Reshaping a nanobody against a staphylococcal YolD-like protein

The target was a YolD-like family protein from Staphylococcus, possibly a single domain of it: PFKTITEQFERINQYIEDQNKVEKSKLSDEQLDMLDNVVQYKIYKNEQADIEYWKNGYYFTQTAYIKEINSMKKTIVISNETGNEYIEIPIDDIKNIE

The starting design was a nanobody (VHH): EVQLVESGGGLVQAGDSLRLSCTASGRTSSSRYMAWFRQAPGKEREFVSVIFVEFGNTDYADSVRGRFSISADSAKNTVYLQMNSLKPEDTAVYYCAVIRSYLLLLSPSGESVDHWGQGTQVTVSS

Folding the sequences together gives this model.
Amino acid sequence: PFKTITEQFERINQYIEDQNKVEKSKLSDEQLDMLDNVVQYKIYKNEQADIEYWKNGYYFTQTAYIKEINSMKKTIVISNETGNEYIEIPIDDIKNIE
Amino acid sequence: EVQLVESGGGLVQAGDSLRLSCTASGRTSSSRYMAWFRQAPGKEREFVSVIFVEFGNTDYADSVRGRFSISADSAKNTVYLQMNSLKPEDTAVYYCAVIRSYLLLLSPSGESVDHWGQGTQVTVSS
Repeated sequence: PFKTITEQFERINQYIEDQNKVEKSKLSDEQLDMLDNVVQYKIYKNEQADIEYWKNGYYFTQTAYIKEINSMKKTIVISNETGNEYIEIPIDDIKNIE
Repeated sequence: EVQLVESGGGLVQAGDSLRLSCTASGRTSSSRYMAWFRQAPGKEREFVSVIFVEFGNTDYADSVRGRFSISADSAKNTVYLQMNSLKPEDTAVYYCAVIRSYLLLLSPSGESVDHWGQGTQVTVSS
């Protein structure tokens, strides 16, 4: 499941954390416009997406379905295929969605 | 040039419903969202609702979720805001807007509103 794999990866990353951390890149307005179109399309079509995002100094790629935008938290809500597990990714942490 | 004309505002009592309309004239060439904002006396303009016209995806501010409904009629270049179960705190000038990007609107530094309407007053008395 989403949670277990992410937790194991975070433990490994703690051991190398100080040596390999990267700063979060900032998307331009044009990149945010493009991301906006992809997010709306994926929600509408309910198609699988590859979401590249920053977390605690590292970039990860998660394959998932985009379900909605949570405007209160400024996140996207993504799920596994069966729709029984959800995680939220801050919009500011997203680098790319395909 | 794009012009946005709101209508349907008025004075109503708490618990009543109103339907606002916003008709766009001119060319809205690059903007894919239509939205409603509102500004109460002495407060900053706040987001109410948005619709992605092409697909019909919608979103709402938490204060109106479940009570307000946004819809669009692309043949008439018109967006609607159905406001049910109105409360005195819904009293405001309601503005129609054309938005380039919703993610940009949500970002801390983003400016995404291409065009504003002139506004329509909604007053809800207790």

Residues are numbered sequentially along each chain, not by an antibody scheme. Every structure, and every verdict on whether binding rose, fell or held, came from computation rather than measurement.

The nanobody sat along a target helix. Its CDR3 loop covered an acidic stretch formed by target Asp29, Asp33 and Asp36, and also reached target Leu35, Ile69, Ser71, Lys74 and Ile91. CDR1 met target Asp36, Asn37 and Gln40, while CDR2 lay against target Gln40, Tyr41 and Tyr44. Each mutant was built on, and compared with, the best design so far, called the parent sequence.

1. Asp59Leu replaced a CDR2 aspartate that hydrogen-bonded to target Ser71. The mutation was predicted to be tolerated, without gain, and was not kept. Leucine only grazed target Ile69 and Ser71, which suggested that the lost hydrogen bond contributed little.

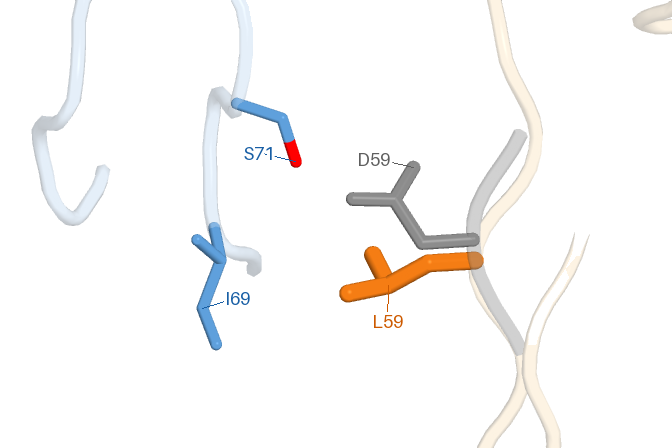
Asp59Leu beside target Ile69 and Ser71, with the old side chain in gray, the new one in orange and target residues in blue. Throughout, dashed lines are the polar contacts of just the one model drawn; a bond that most other predictions lack is treated as absent in the text.

2. Leu103Pro + Leu104Phe altered CDR3. Leu103 rested against target Leu35, Asp36 and Ile91 and hydrogen-bonded to Asp36 through its backbone, while Leu104 touched target Asp29. The mutant was predicted to bind worse. The pose shifted, and Pro103 scarcely reached target Asp36, which now bonded to the backbone of Phe104 instead. Proline has no amide hydrogen to donate, a plausible cause, although neither mutation was tested alone.

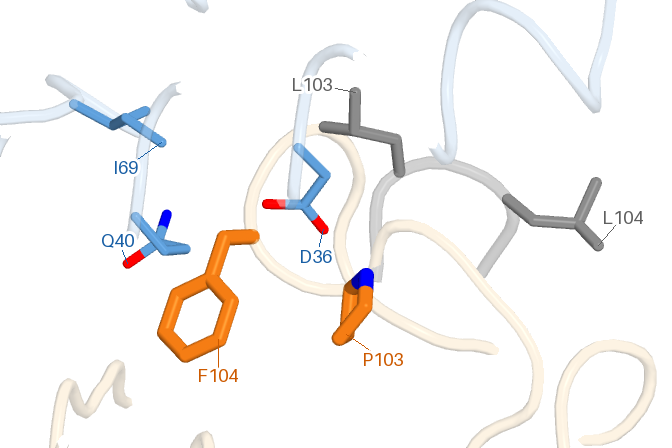
Leu103Pro + Leu104Phe near target Asp36, Gln40 and Ile69, with the old binder laid onto the new pose.

3. Leu104Arg changed only the leucine lying against target Asp29. The predicted effect was positive, and this became the parent sequence. Arginine kept that contact and formed salt bridges with target Asp29 and Asp33, while binder Arg100 lost its own bridge to Asp33. A long, positive side chain probably suited this acidic surface better than a hydrophobic one.

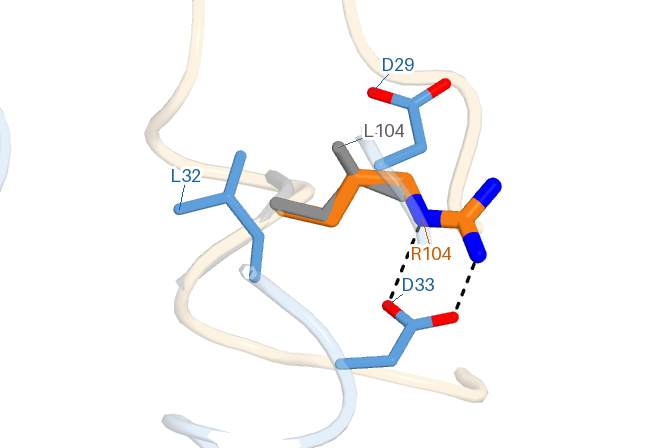
Leu104Arg with target Asp29, Leu32 and Asp33.

4. Phe52Val shrank a CDR2 residue that leaned on target Gln40. The mutant ranked lower. Valine still touched Gln40, but binder Asp59 lost its hydrogen bond to target Ser71. A flat ring may have covered the glutamine better than a short, branched side chain could.

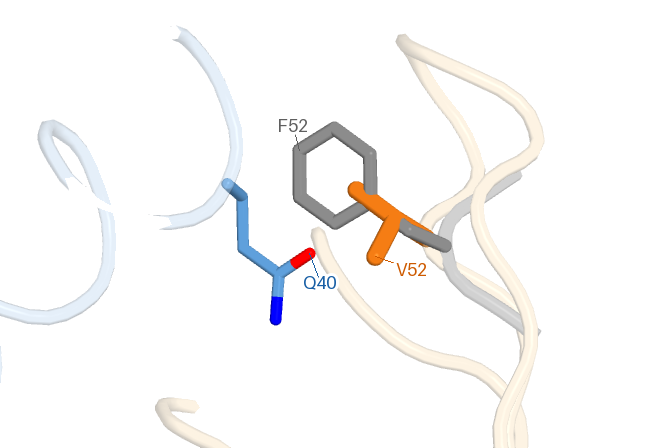
Phe52Val next to target Gln40.

5. Ser101Glu replaced a CDR3 serine that nestled against target Asp33 and Asp36 and hydrogen-bonded to the former. It was predicted to diminish binding. Glutamate brought a negative charge close to target Asp33, binder Arg104 lost its bridge to that residue, and binder Leu106 lost its backbone bond to target Lys74. Repulsion and extra bulk probably both contributed.

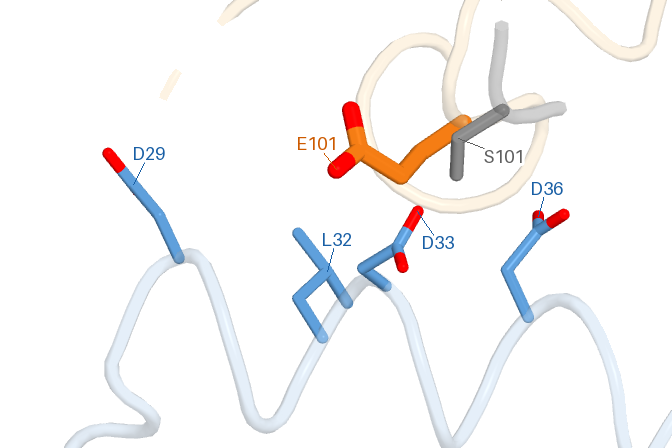
Ser101Glu among target Asp29, Leu32, Asp33 and Asp36.

6. Ser109Arg changed a CDR3 serine that just brushed target Asp29. Predicted binding was about the same, and the parent sequence stayed. The arginine ended up near the likewise positive target Lys26, which may explain why the added charge brought no benefit.

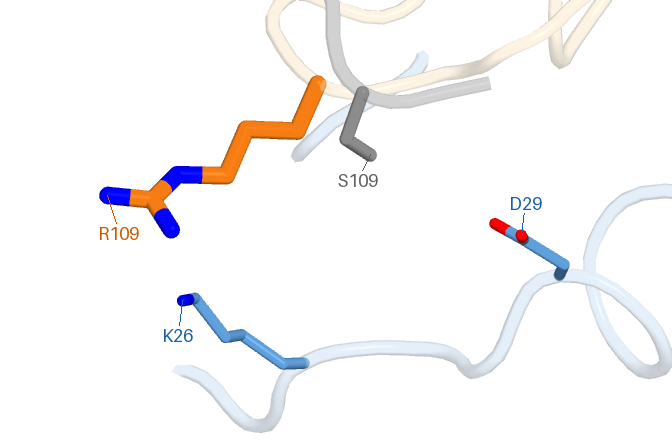
Ser109Arg with target Lys26 and Asp29.

7. Phe55Tyr + Pro108Gln changed a CDR2 ring lying against target Gln40, Tyr41 and Tyr44, and a CDR3 proline with no lasting target contact. The pair was predicted to be advantageous and was carried forward. Tyr55 kept the same neighbours, and Gln108 lightly touched target Lys74. These contacts did not explain the gain or show which mutation supplied it.

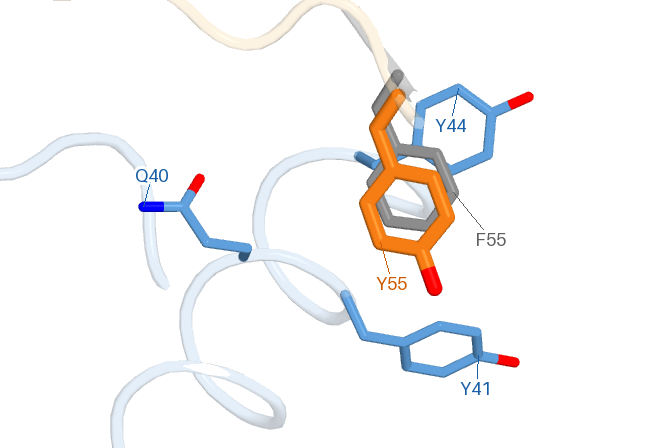
Phe55Tyr with target Gln40, Tyr41 and Tyr44.

8. Arg32Lys + Tyr33His altered CDR1, where Arg32 hydrogen-bonded to target Asn37, and Tyr33 both touched and hydrogen-bonded to target Asp36 and Gln40. The mutant ranked higher and became the parent sequence. Lys32 hardly reached Asn37, while His33 kept the bond to Asp36 and the packing against Gln40. Elsewhere, binder Ser109 gained a hydrogen bond to target Asp29. Smaller residues may have let the loops settle better, but the thinner local contacts gave no clear reason.

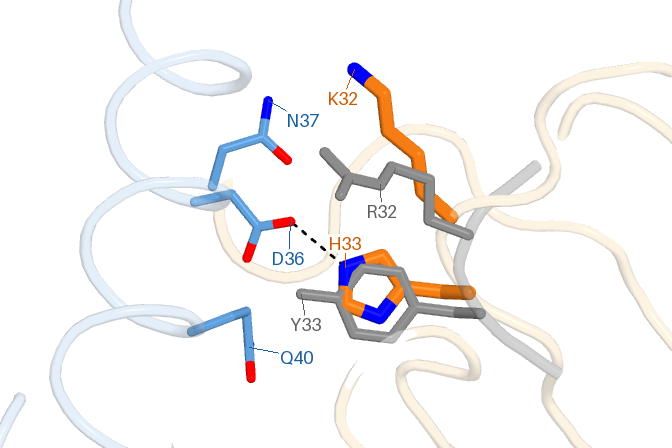
Arg32Lys + Tyr33His facing target Asp36, Asn37 and Gln40.

9. Arg104Tyr exchanged the arginine that bridged target Asp29 and Asp33 for a neutral ring. This mutant was predicted to bind far worse. Tyrosine lay against target Asp29 and Leu32 but could not form salt bridges. Binder Arg100 regained its bridge to Asp33 without rescuing the design, implying that charge mattered particularly at position 104.

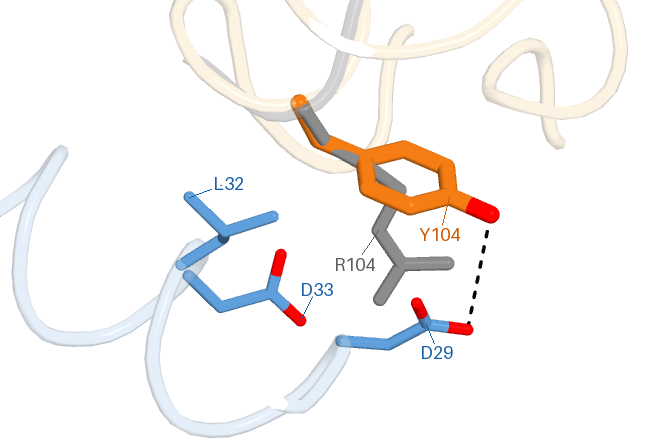
Arg104Tyr with target Asp29, Leu32 and Asp33.

10. Ser101Arg put a positive charge in place of the serine beside target Asp33 and Asp36. The predicted effect was negative. Arg101 did form salt bridges with target Asp29 and Asp33, but binder Arg104 and Arg100 lost their respective packing against those residues. As with glutamate, a long side chain here seemed to disturb its neighbours.

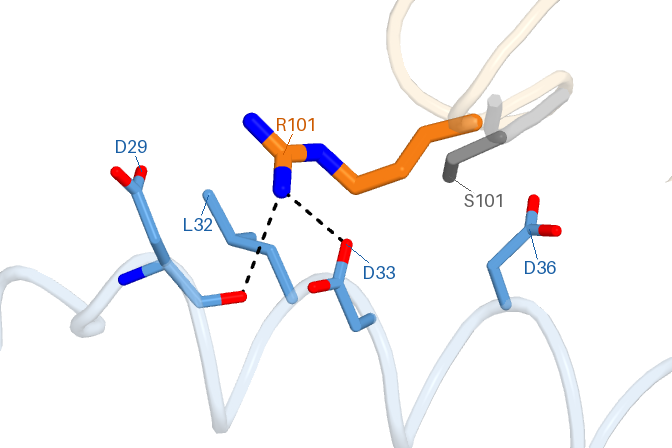
Ser101Arg among target Asp29, Leu32, Asp33 and Asp36.

11. Ser101Leu + Arg104Leu replaced both the serine bonded to target Asp33 and the arginine paired with target Asp29 and Asp33. The combination was predicted to be severely damaging. Leu101 touched Asp33 without a hydrogen bond, Leu104 only skimmed target Leu32, and binder Tyr102 lost its backbone bond to target Asp36. The acidic stretch was probably left short of polar partners.

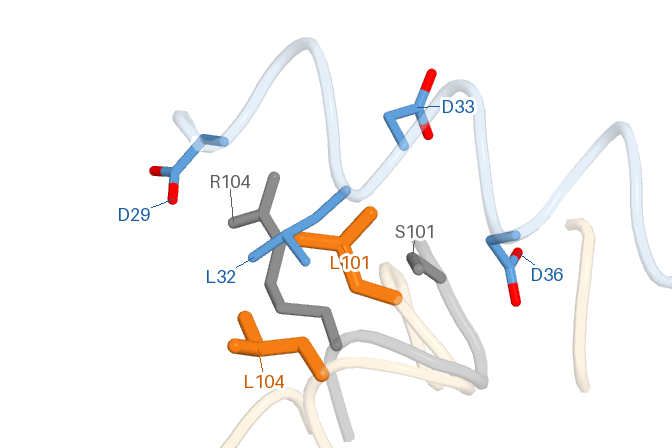
Ser101Leu + Arg104Leu with target Asp29, Leu32, Asp33 and Asp36.

12. Phe52His swapped the ring against target Gln40 for a smaller, polar one. It was predicted to boost binding and joined the parent sequence. Histidine made the same contact, so the reason was uncertain. Taken with valine, the result suggested that a ring was useful here, and that a polar one better matched the glutamine's amide.

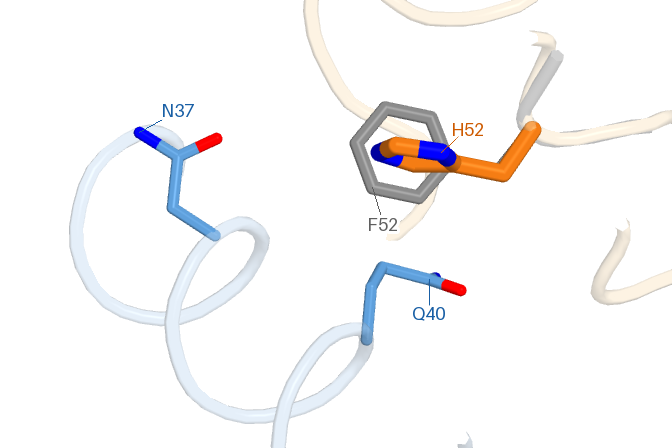
Phe52His near target Asn37 and Gln40.

13. Tyr102Arg + Leu106Val altered CDR3. Tyr102 touched target Ile69 and bonded to target Asp36 through its backbone. Leu106 now rested on target Ser71 and Ile91, with a backbone bond to target Lys74. The mutant ranked lower. Arg102 preserved the tyrosine's contacts, Val106 touched Ser71, Lys74 and Ile91 but lost the backbone bond, and binder Arg104 lost its bridge to target Asp29. The loop may have been seated less well, through either mutation.

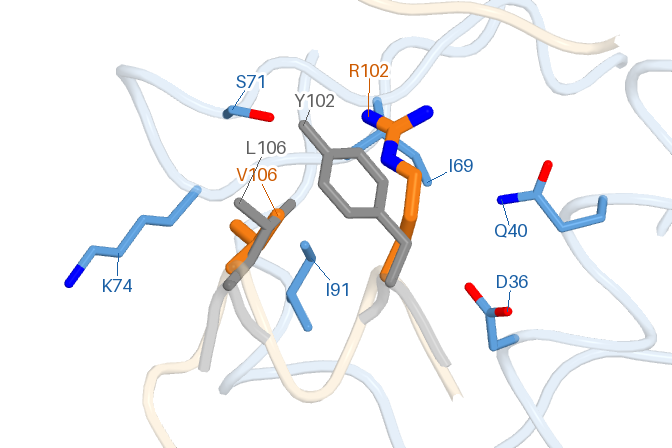
Tyr102Arg + Leu106Val with target Asp36, Ile69, Ser71, Lys74 and Ile91.

14. Leu103Tyr + Gln108Arg changed the leucine against target Leu35, Asp36 and Ile91, and a glutamine that by now hydrogen-bonded to target Asp29 and touched target Leu32. Binding was predicted to worsen. Yet Tyr103 added contacts with target Leu32, Val39 and the backbone of Ile91, and Arg108 formed a salt bridge with Asp29. The richer contacts did not account for the result, though crowding was possible.

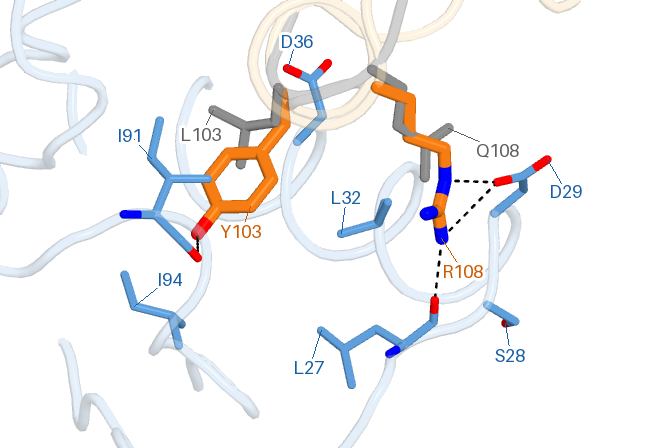
Leu103Tyr + Gln108Arg with target Leu27, Asp29, Leu32, Asp36 and Ile91.

15. Leu106Ala trimmed the leucine resting on target Ser71 and Ile91. The predicted effect was strongly negative. Alanine still touched Ser71, but the Ile91 contact and the backbone bond to target Lys74 disappeared. Leucine's hydrophobic reach probably anchored this part of CDR3.

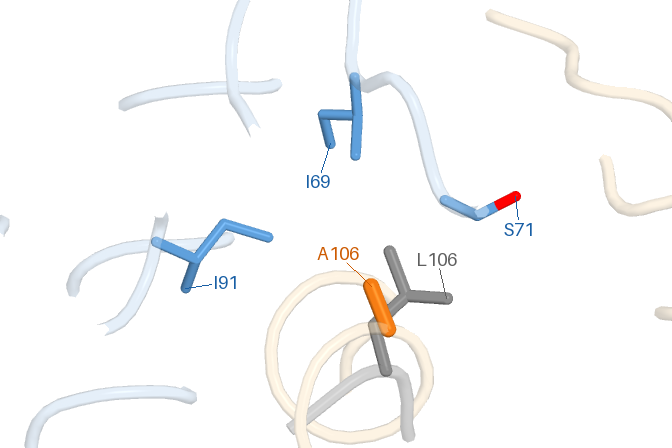
Leu106Ala with target Ile69, Ser71 and Ile91.

16. Asp114Ser removed a CDR3 charge that had no stable contact with the target. The predicted effect was neutral, and the mutation was not adopted. Serine made no steady contact either, and small packing changes at binder His33 and Arg100 apparently had little net effect.

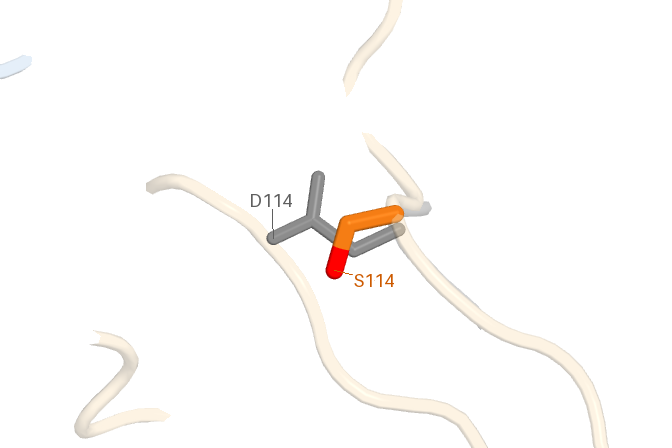
Asp114Ser, with no target residue close enough to be drawn.

17. Val53Leu enlarged a CDR2 residue that did not consistently touch the target. The mutant ranked about level with the parent sequence, which was retained. Leucine likewise found no lasting partner, probably explaining the indifference, although binder Arg104 picked up a contact with target Leu32.

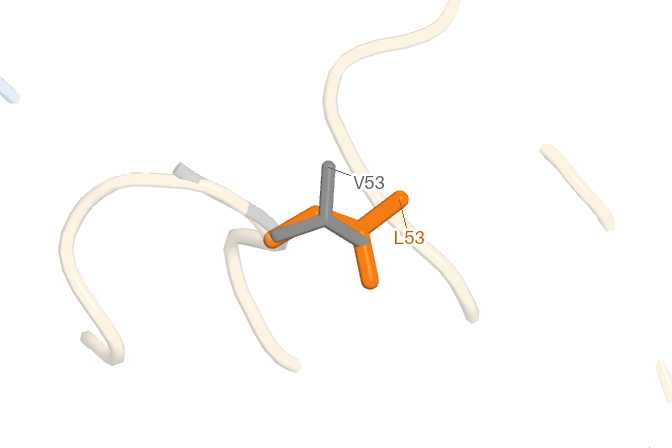
Val53Leu, with no target residue near enough to appear.

18. Asn57Thr + Leu106Gly changed a CDR2 asparagine that hydrogen-bonded to the side chain and backbone of target Gln40, and the leucine against target Ser71 and Ile91. The pair was predicted to diminish binding sharply. Thr57 kept the side-chain bond and touched target Ile43, while Gly106 had no steady hold on the target. Given the alanine result, losing the leucine was the likelier cause, though Asn57Thr was never isolated.

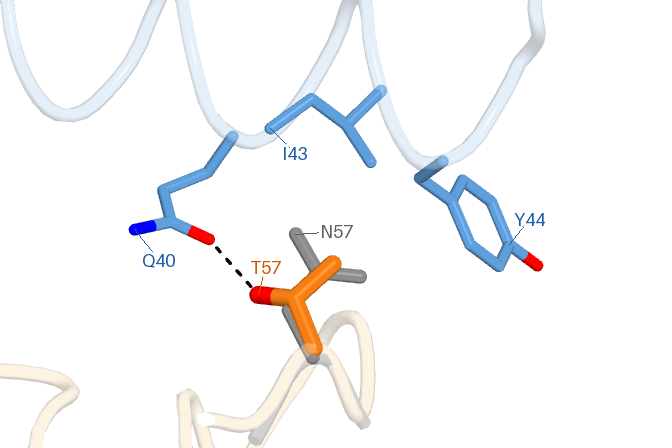
Asn57Thr with target Gln40, Ile43 and Tyr44.

19. Leu106Thr put a short, polar residue in place of the leucine on target Ser71 and Ile91. The mutant ranked far lower. Threonine kept both the Ser71 contact and the backbone bond to target Lys74, but did not reach Ile91. This pointed to hydrophobic packing as leucine's main contribution, since the backbone bond did not suffice.

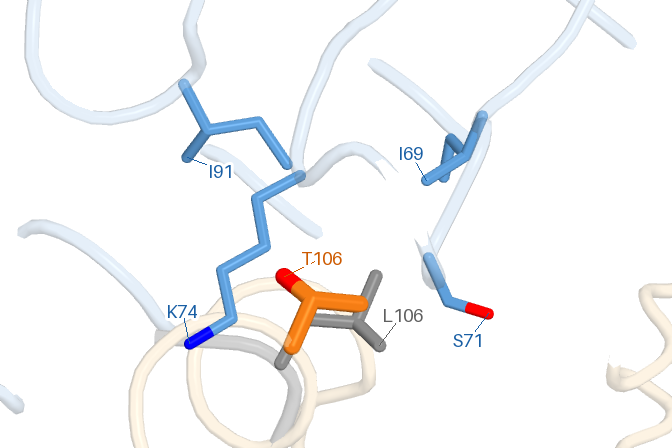
Leu106Thr with target Ile69, Ser71, Lys74 and Ile91.

The best design was mutant 12, which carried Arg32Lys + Tyr33His + Phe52His + Phe55Tyr + Leu104Arg + Pro108Gln. It was predicted to bind far better than the starting design, and its interface was modelled with confidence.

Its sequence was: EVQLVESGGGLVQAGDSLRLSCTASGRTSSSKHMAWFRQAPGKEREFVSVIHVEYGNTDYADSVRGRFSISADSAKNTVYLQMNSLKPEDTAVYYCAVIRSYLRLLSQSGESVDHWGQGTQVTVSS

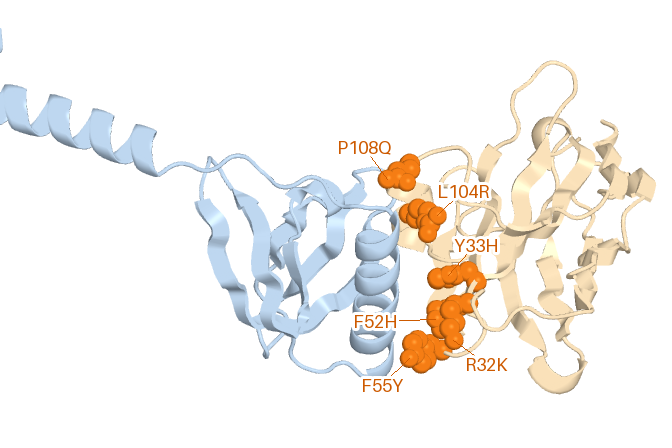
The final complex, with the target in pale blue, the binder in pale orange and side chains that differ from the start as orange spheres.

Against this target, the predictions favored a CDR3 combining well-placed charge with hydrophobic anchoring. That meant arginine at binder position 104 for target Asp29 and Asp33, a small, polar serine at 101, and leucine at 106 reaching target Ile91. The backbones of binder Tyr102 and Leu103 held target Asp36. Around target Gln40, the predictions favored histidine at 52, alongside the hydrogen bonds of binder Asn57. Binder His33 and Tyr55 also lay against that glutamine, and Gln108 bonded to target Asp29, although these three arrived only in paired mutations.

The predictions argued against shortening position 106, neutralizing 104, enlarging 101 or removing the ring at 52, and less certainly against replacing Leu103. The mutations tried at 53, 59, 109 and 114 made little difference. Extra salt bridges or contacts did not by themselves improve predicted binding, so a new side chain is best judged together with what it displaces.